Engineer: The target is a DUF669 domain-containing protein from a Planctomycetota bacterium, possibly just one domain of it. Our binder is a 70-residue minibinder.

Target sequence: MKLDFSTIEDSESFISIPEGTYLCRIAEVRESLTRDGSPRWSLRLEVAEGDYAGRTAAWDSLVFSERGLPRVKHVLALLGFDVTGTVELLPGDLVDLRARAQCMIEEYEDRLTGKRQRRLRVPYSGYESANGNGNGRHR

Starting binder: PDFDAIYRRLTPRNQELFMRFYQFLQHVGVGDLRPEELRRLLRDWQADFDKVENPEDRQIFHELIEALAQ

Where is the site?

Analyst: It spans target strands carrying Arg30, Leu33, Arg40, Arg44, Trp59 and Asp110, and loops carrying Phe14 and Leu112. The binder meets it mainly with its second and third helices. All structures and outcomes here are computed predictions, with no lab measurement behind them.

Engineer: Binder Tyr22, in helix 2, packs against target Phe14 and hydrogen-bonds to Asp110. Which way would binding move with Y22M?

Analyst: Sharply downward, the prediction says, and no reliable pose emerges. Methionine has neither ring nor hydroxyl, so it probably cannot serve both partners.

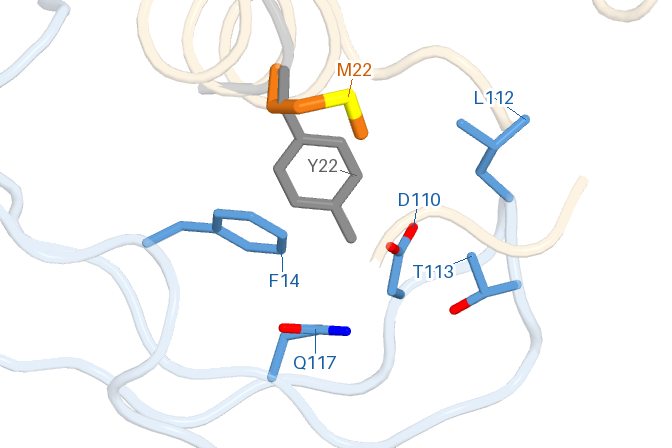
Y22M overlaid on the earlier pose near target Phe14 and Asp110, with the old side chain gray, the new one orange and target residues blue. Throughout, dashed lines are the polar contacts of just the one model drawn; the text goes by what most predictions agree on, which may be fewer bonds.

Engineer: Binder Phe24 rests on target Arg30, Ser42 and Trp59. Glu37, in helix 3, lies against target Ser32 and Leu33, hydrogen-bonding to the latter's backbone. Does Y22R/F24I/E37M attach better?

Analyst: No, it is predicted to attach less well. Arg22 keeps target Phe14 and forms salt bridges with Glu12 and Asp110, but Ile24 retains only Trp59, and Met37 only packing on Leu33. Those losses may outweigh the new charge pairs, though no single mutation can be blamed.

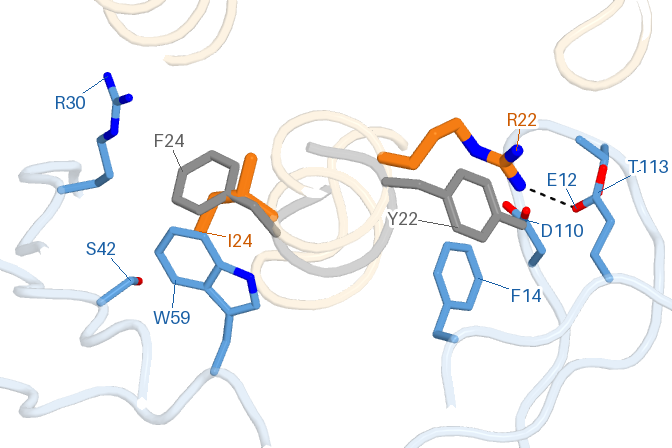
Y22R and F24I with target Glu12, Phe14, Arg30, Ser42, Trp59 and Asp110.

Engineer: Binder Asp4, in helix 1, sits near the like charge of target Glu9. What is the outcome of D4Y?

Analyst: A large predicted reduction, with no trustworthy pose. Removing a repulsion ought to help, so the contacts don't explain it. Perhaps the ring is too bulky here.

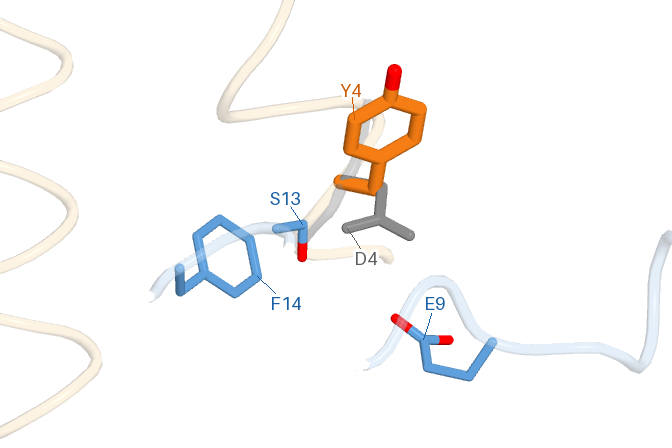
D4Y overlaid on the earlier pose near target Glu9, Ser13 and Phe14.

Engineer: Binder Val28, late in helix 2, packs on target Arg40 and makes a backbone hydrogen bond to it. What would you anticipate from V28I?

Analyst: A predicted improvement, making this variant the incumbent. Ile28 keeps the packing without the hydrogen bond. Its extra carbon may cover the arginine's nonpolar stem better.

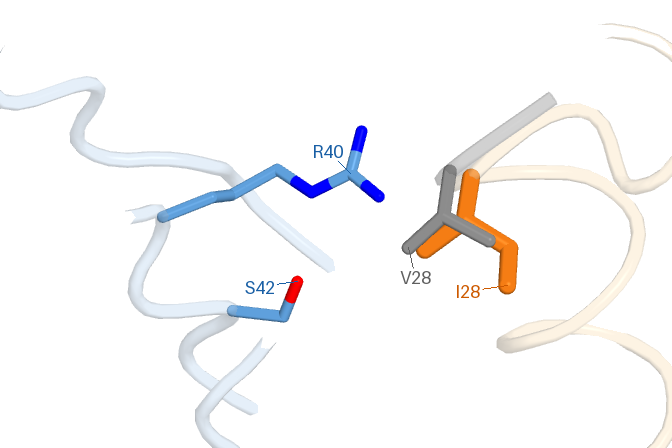
V28I with target Arg40 and Ser42.

Engineer: Binder Arg20, in helix 2, lies against target Arg44 and makes a backbone hydrogen bond to Trp59. Explain what R20Q does.

Analyst: It enhances modelled binding and joins V28I in the incumbent. Gln20 preserves both contacts, and the likely gain is relief from two adjacent positive charges.

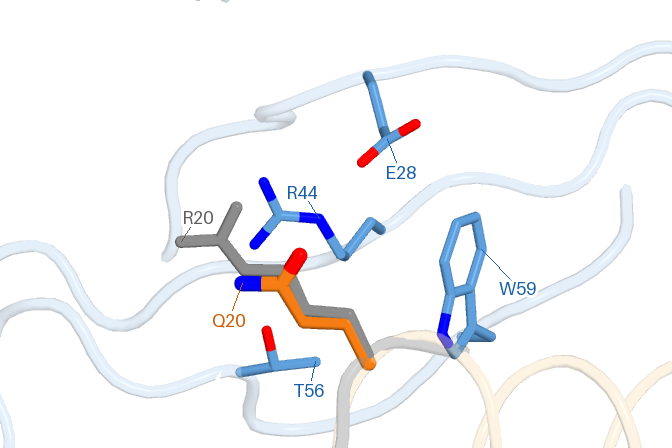
R20Q with target Glu28, Arg44, Thr56 and Trp59.

Engineer: Binder His27, in helix 2, hydrogen-bonds to target Ser42, Ser61 and the Trp59 backbone, and packs along Trp59 to Ser61. Is the target bound less tightly after H27V?

Analyst: No, about equally tightly in the prediction, so the incumbent stands. Val27 keeps only the Trp59 packing, while binder Met19 gains target Ile15. The histidine's hydrogen bonds may barely repay the cost of shedding water.

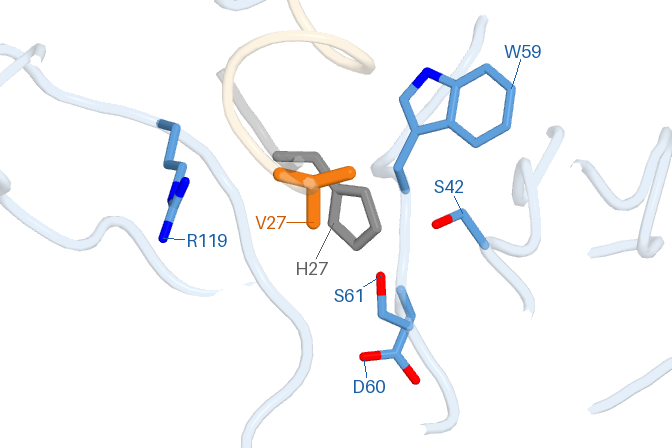
H27V with target Ser42, Trp59, Asp60 and Ser61.

Engineer: Binder Gly31, in a loop, just grazes target Arg111. Where would G31E move binding?

Analyst: Probably nowhere; the prediction stays flat and the mutation is dropped. Glu31 finds no lasting partner, so a nearby opposite charge does not guarantee a salt bridge.

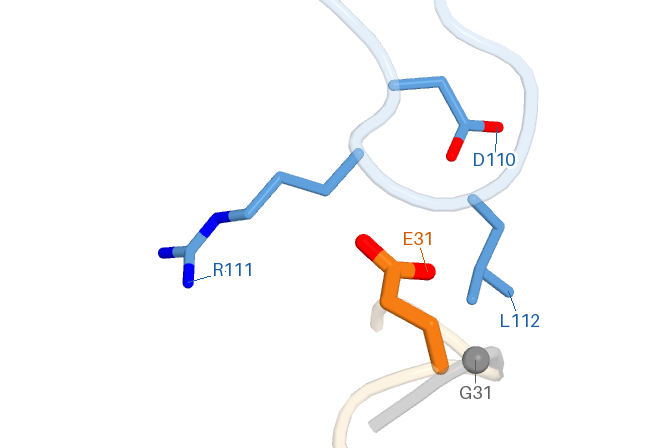
G31E with target Asp110, Arg111 and Leu112.

Engineer: Binder Ile6, in helix 1, has no steady target contact. In helix 3, Leu41 packs on target Ser32 and Asp44 brushes Arg30. Does I6V/L41Q/D44S attach better?

Analyst: Yes, it is predicted to, and all three enter the incumbent. Gln41 hydrogen-bonds to the target's Glu31 backbone and Ser44 to Arg30, while Val6 stays off the interface. Neutral polar groups plausibly suit this exposed strand, but the credit cannot be divided.

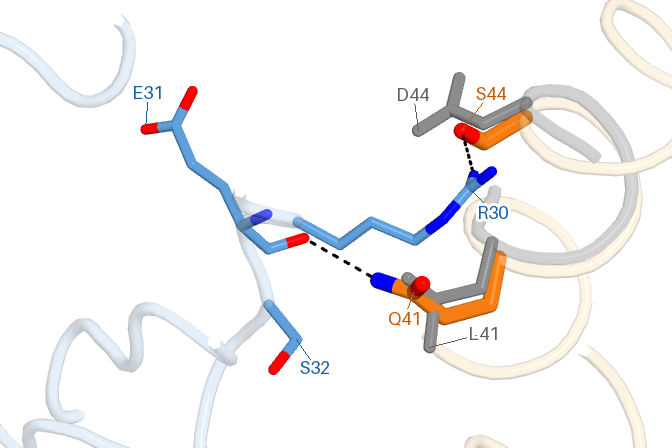
L41Q and D44S with target Arg30, Glu31 and Ser32.

Engineer: Binder Glu37 still holds target Ser32 and Leu33. What is the outcome of E37S?

Analyst: A predicted reduction. Ser37 makes no steady contact, presumably being too short to reach the strand.

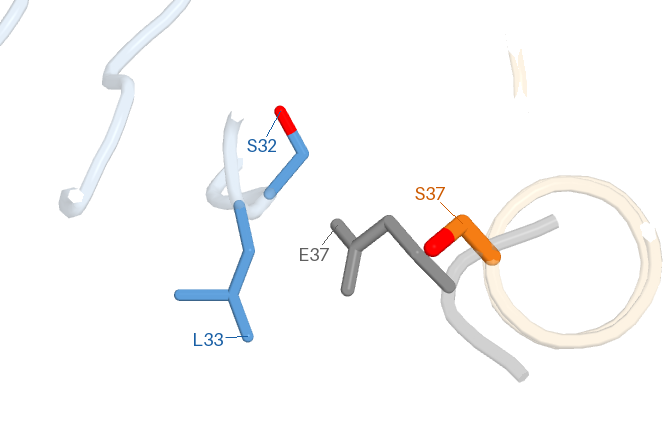
E37S with target Ser32 and Leu33.

Engineer: And what would you anticipate from E37T, replacing that same glutamate?

Analyst: A decline in computed binding, so Glu37 stays. Thr37 only skims target Leu33. Serine, threonine and the earlier methionine all lose the backbone hydrogen bond, suggesting a need for both reach and a polar tip.

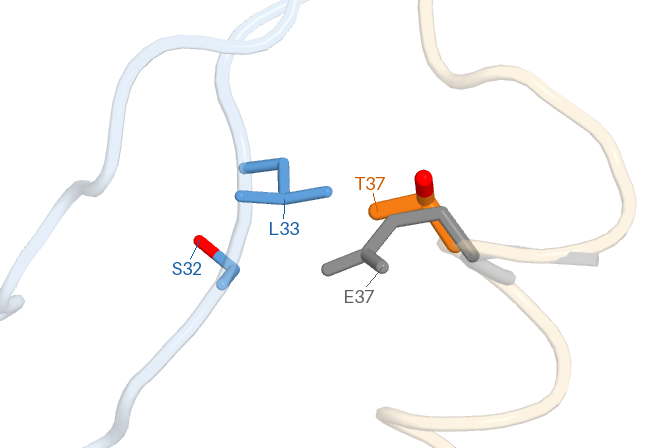
E37T with target Ser32 and Leu33.

Engineer: Binder Leu25, in helix 2, leans on target Leu112. Explain what L25I does.

Analyst: It leaves predicted binding about unchanged and is not kept. Ile25 hardly reaches Leu112, so this contact seems to contribute little.

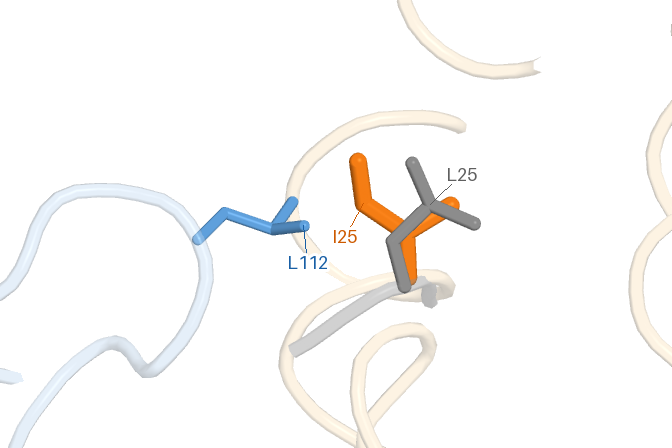
L25I with target Leu112.

Engineer: Binder Asp4 now grazes target Phe14. Met19, in helix 2, covers target Phe14, Ile15 and Ser16, and His27 engages Trp59 to Ser61. Is the target bound less tightly after D4A/M19R/H27V?

Analyst: No, about equally in the model, and the incumbent stays. Ala4 brushes target Ser11, Arg19 keeps only Phe14, and Val27 only Trp59. A new hydrogen bond from binder Glu16 to target Thr56 may offset the losses. Alanine's tolerance here fits bulk being tyrosine's problem at position 4.

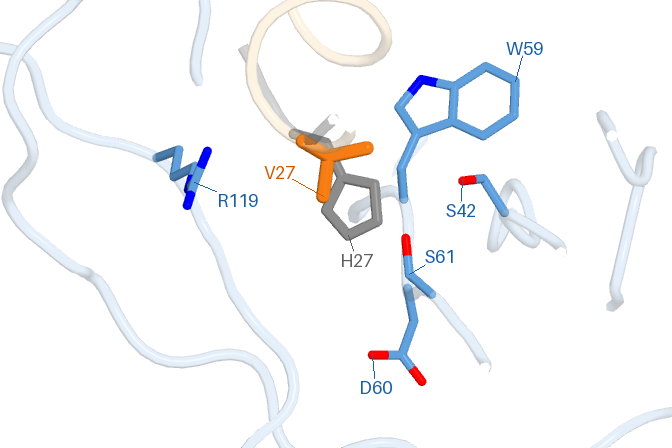
H27V with target Ser42, Trp59, Asp60, Ser61 and Arg119.

Engineer: Binder Glu16, in helix 2, lightly touches target Arg55 and Thr56. Met19 covers the target's Phe14 loop, and Phe24 its Arg30, Ser42 and Trp59. Which way would E16L/M19Q/F24A move binding?

Analyst: Far downward, by prediction. Leu16 has no stable contact, Gln19 keeps only target Phe14, and Ala24 only Trp59. I suspect the missing ring, since both variants replacing Phe24 decline, but neither isolates it.

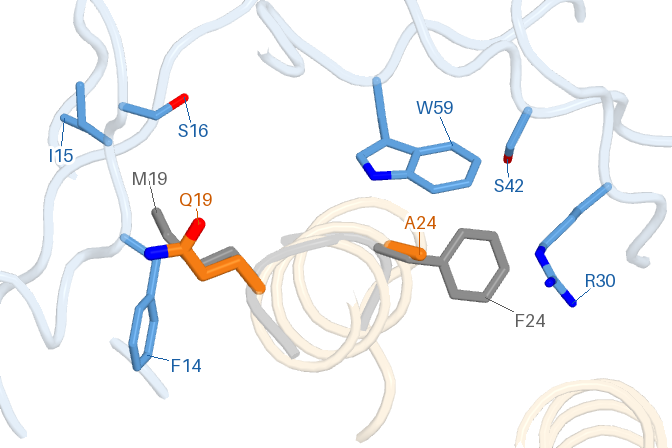
M19Q and F24A with target Phe14, Ile15, Ser16, Arg30, Ser42 and Trp59.

Engineer: Binder Phe3, in helix 1, nestles against target Phe14, Leu112 and Thr113. Does F3Y attach better?

Analyst: No, the prediction is about as before, so Phe3 remains. Tyr3 packs only on Thr113, suggesting some slack at this edge of the interface.

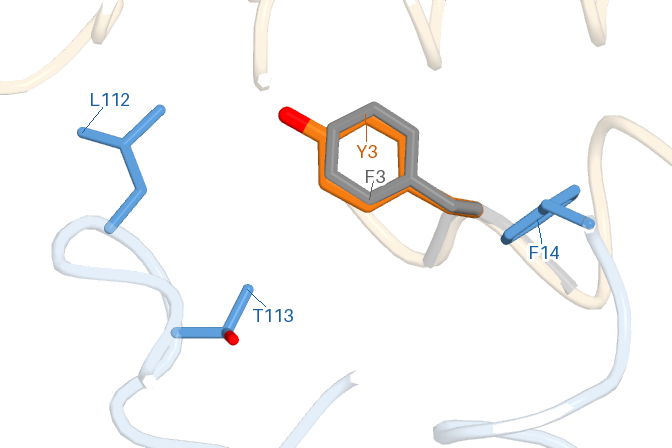
F3Y with target Phe14, Leu112 and Thr113.

Engineer: Binder Leu68, in helix 4, has only a glancing contact with target Leu112. What is the outcome of L68T?

Analyst: A predicted reduction, so it is left out. Thr68 loses that contact, which seems too little to explain it. Threonine may instead unsettle the helix or the binder's core.

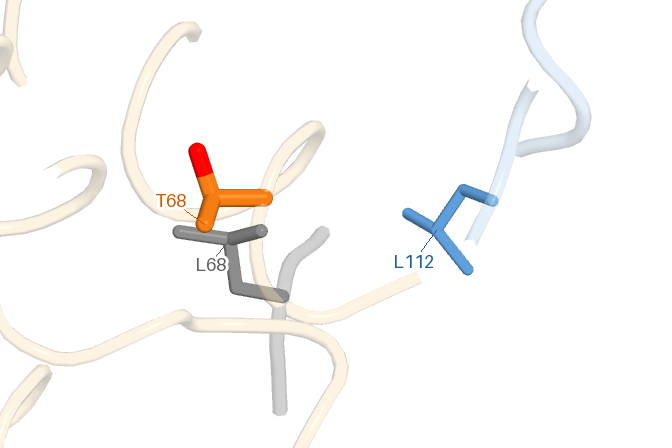
L68T with target Leu112.

Engineer: Binder Val30, in a loop, packs on target Leu112. In helix 3, Trp45 lies on target Arg30 and Trp59, and Asp48 forms a salt bridge with Arg30 while sitting near Glu28. What would you anticipate from V30Q/W45Q/D48W?

Analyst: A steep predicted decline. Gln30 shifts to target Tyr108 and Arg119, Gln45 hydrogen-bonds to Arg30 but leaves Trp59, and Trp48 scarcely meets Arg30. Losing aromatic packing and the salt bridge together is a plausible cause, though their shares are unknown.

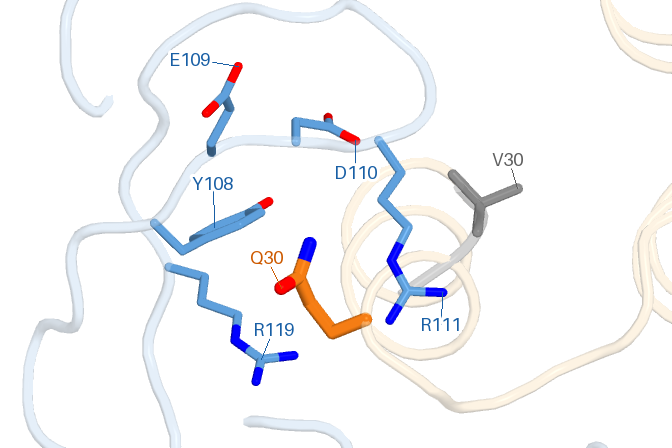
V30Q with the old binder overlaid on the new pose, near target Tyr108, Asp110, Arg111 and Arg119.

Engineer: Which design comes out best overall?

Analyst: The incumbent carrying I6V/R20Q/V28I/L41Q/D44S. It is predicted to bind far better than the start, with a confidently modelled interface.

Final binder: PDFDAVYRRLTPRNQELFMQFYQFLQHIGVGDLRPEELRRQLRSWQADFDKVENPEDRQIFHELIEALAQ

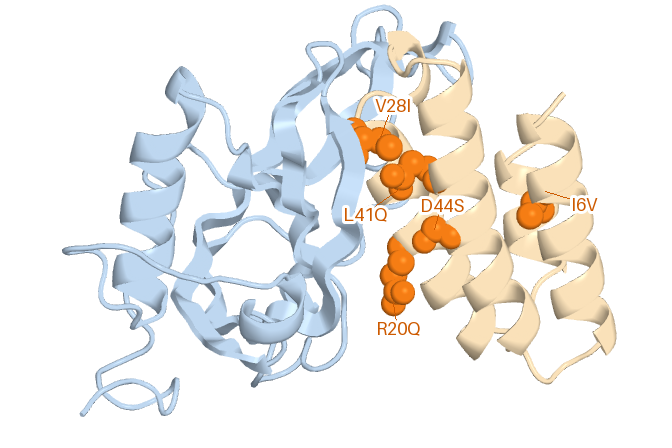
The final complex, with the target pale blue, the binder pale orange and side chains differing from the start as orange spheres.

Engineer: So what does this target want from a binder?

Analyst: The predictions favor tyrosine at binder position 22, bridging target Phe14 and Asp110, and glutamate at 37, reaching the target's Leu33 backbone. They favor isoleucine at 28 against target Arg40, and neutral glutamine at 20 beside target Arg44.

On evidence from combined mutations only, they also favor aromatics at binder positions 24 and 45 over target Arg30 and Trp59, aspartate at 48 paired with that arginine, and neutral hydrogen bonders at 41 and 44. Binder positions 3, 25, 27 and 31 tolerate the substitutions tried.

They disfavor a positive charge at binder position 20, methionine at 22, short side chains at 37, a bulky ring at 4 and threonine in place of Leu68.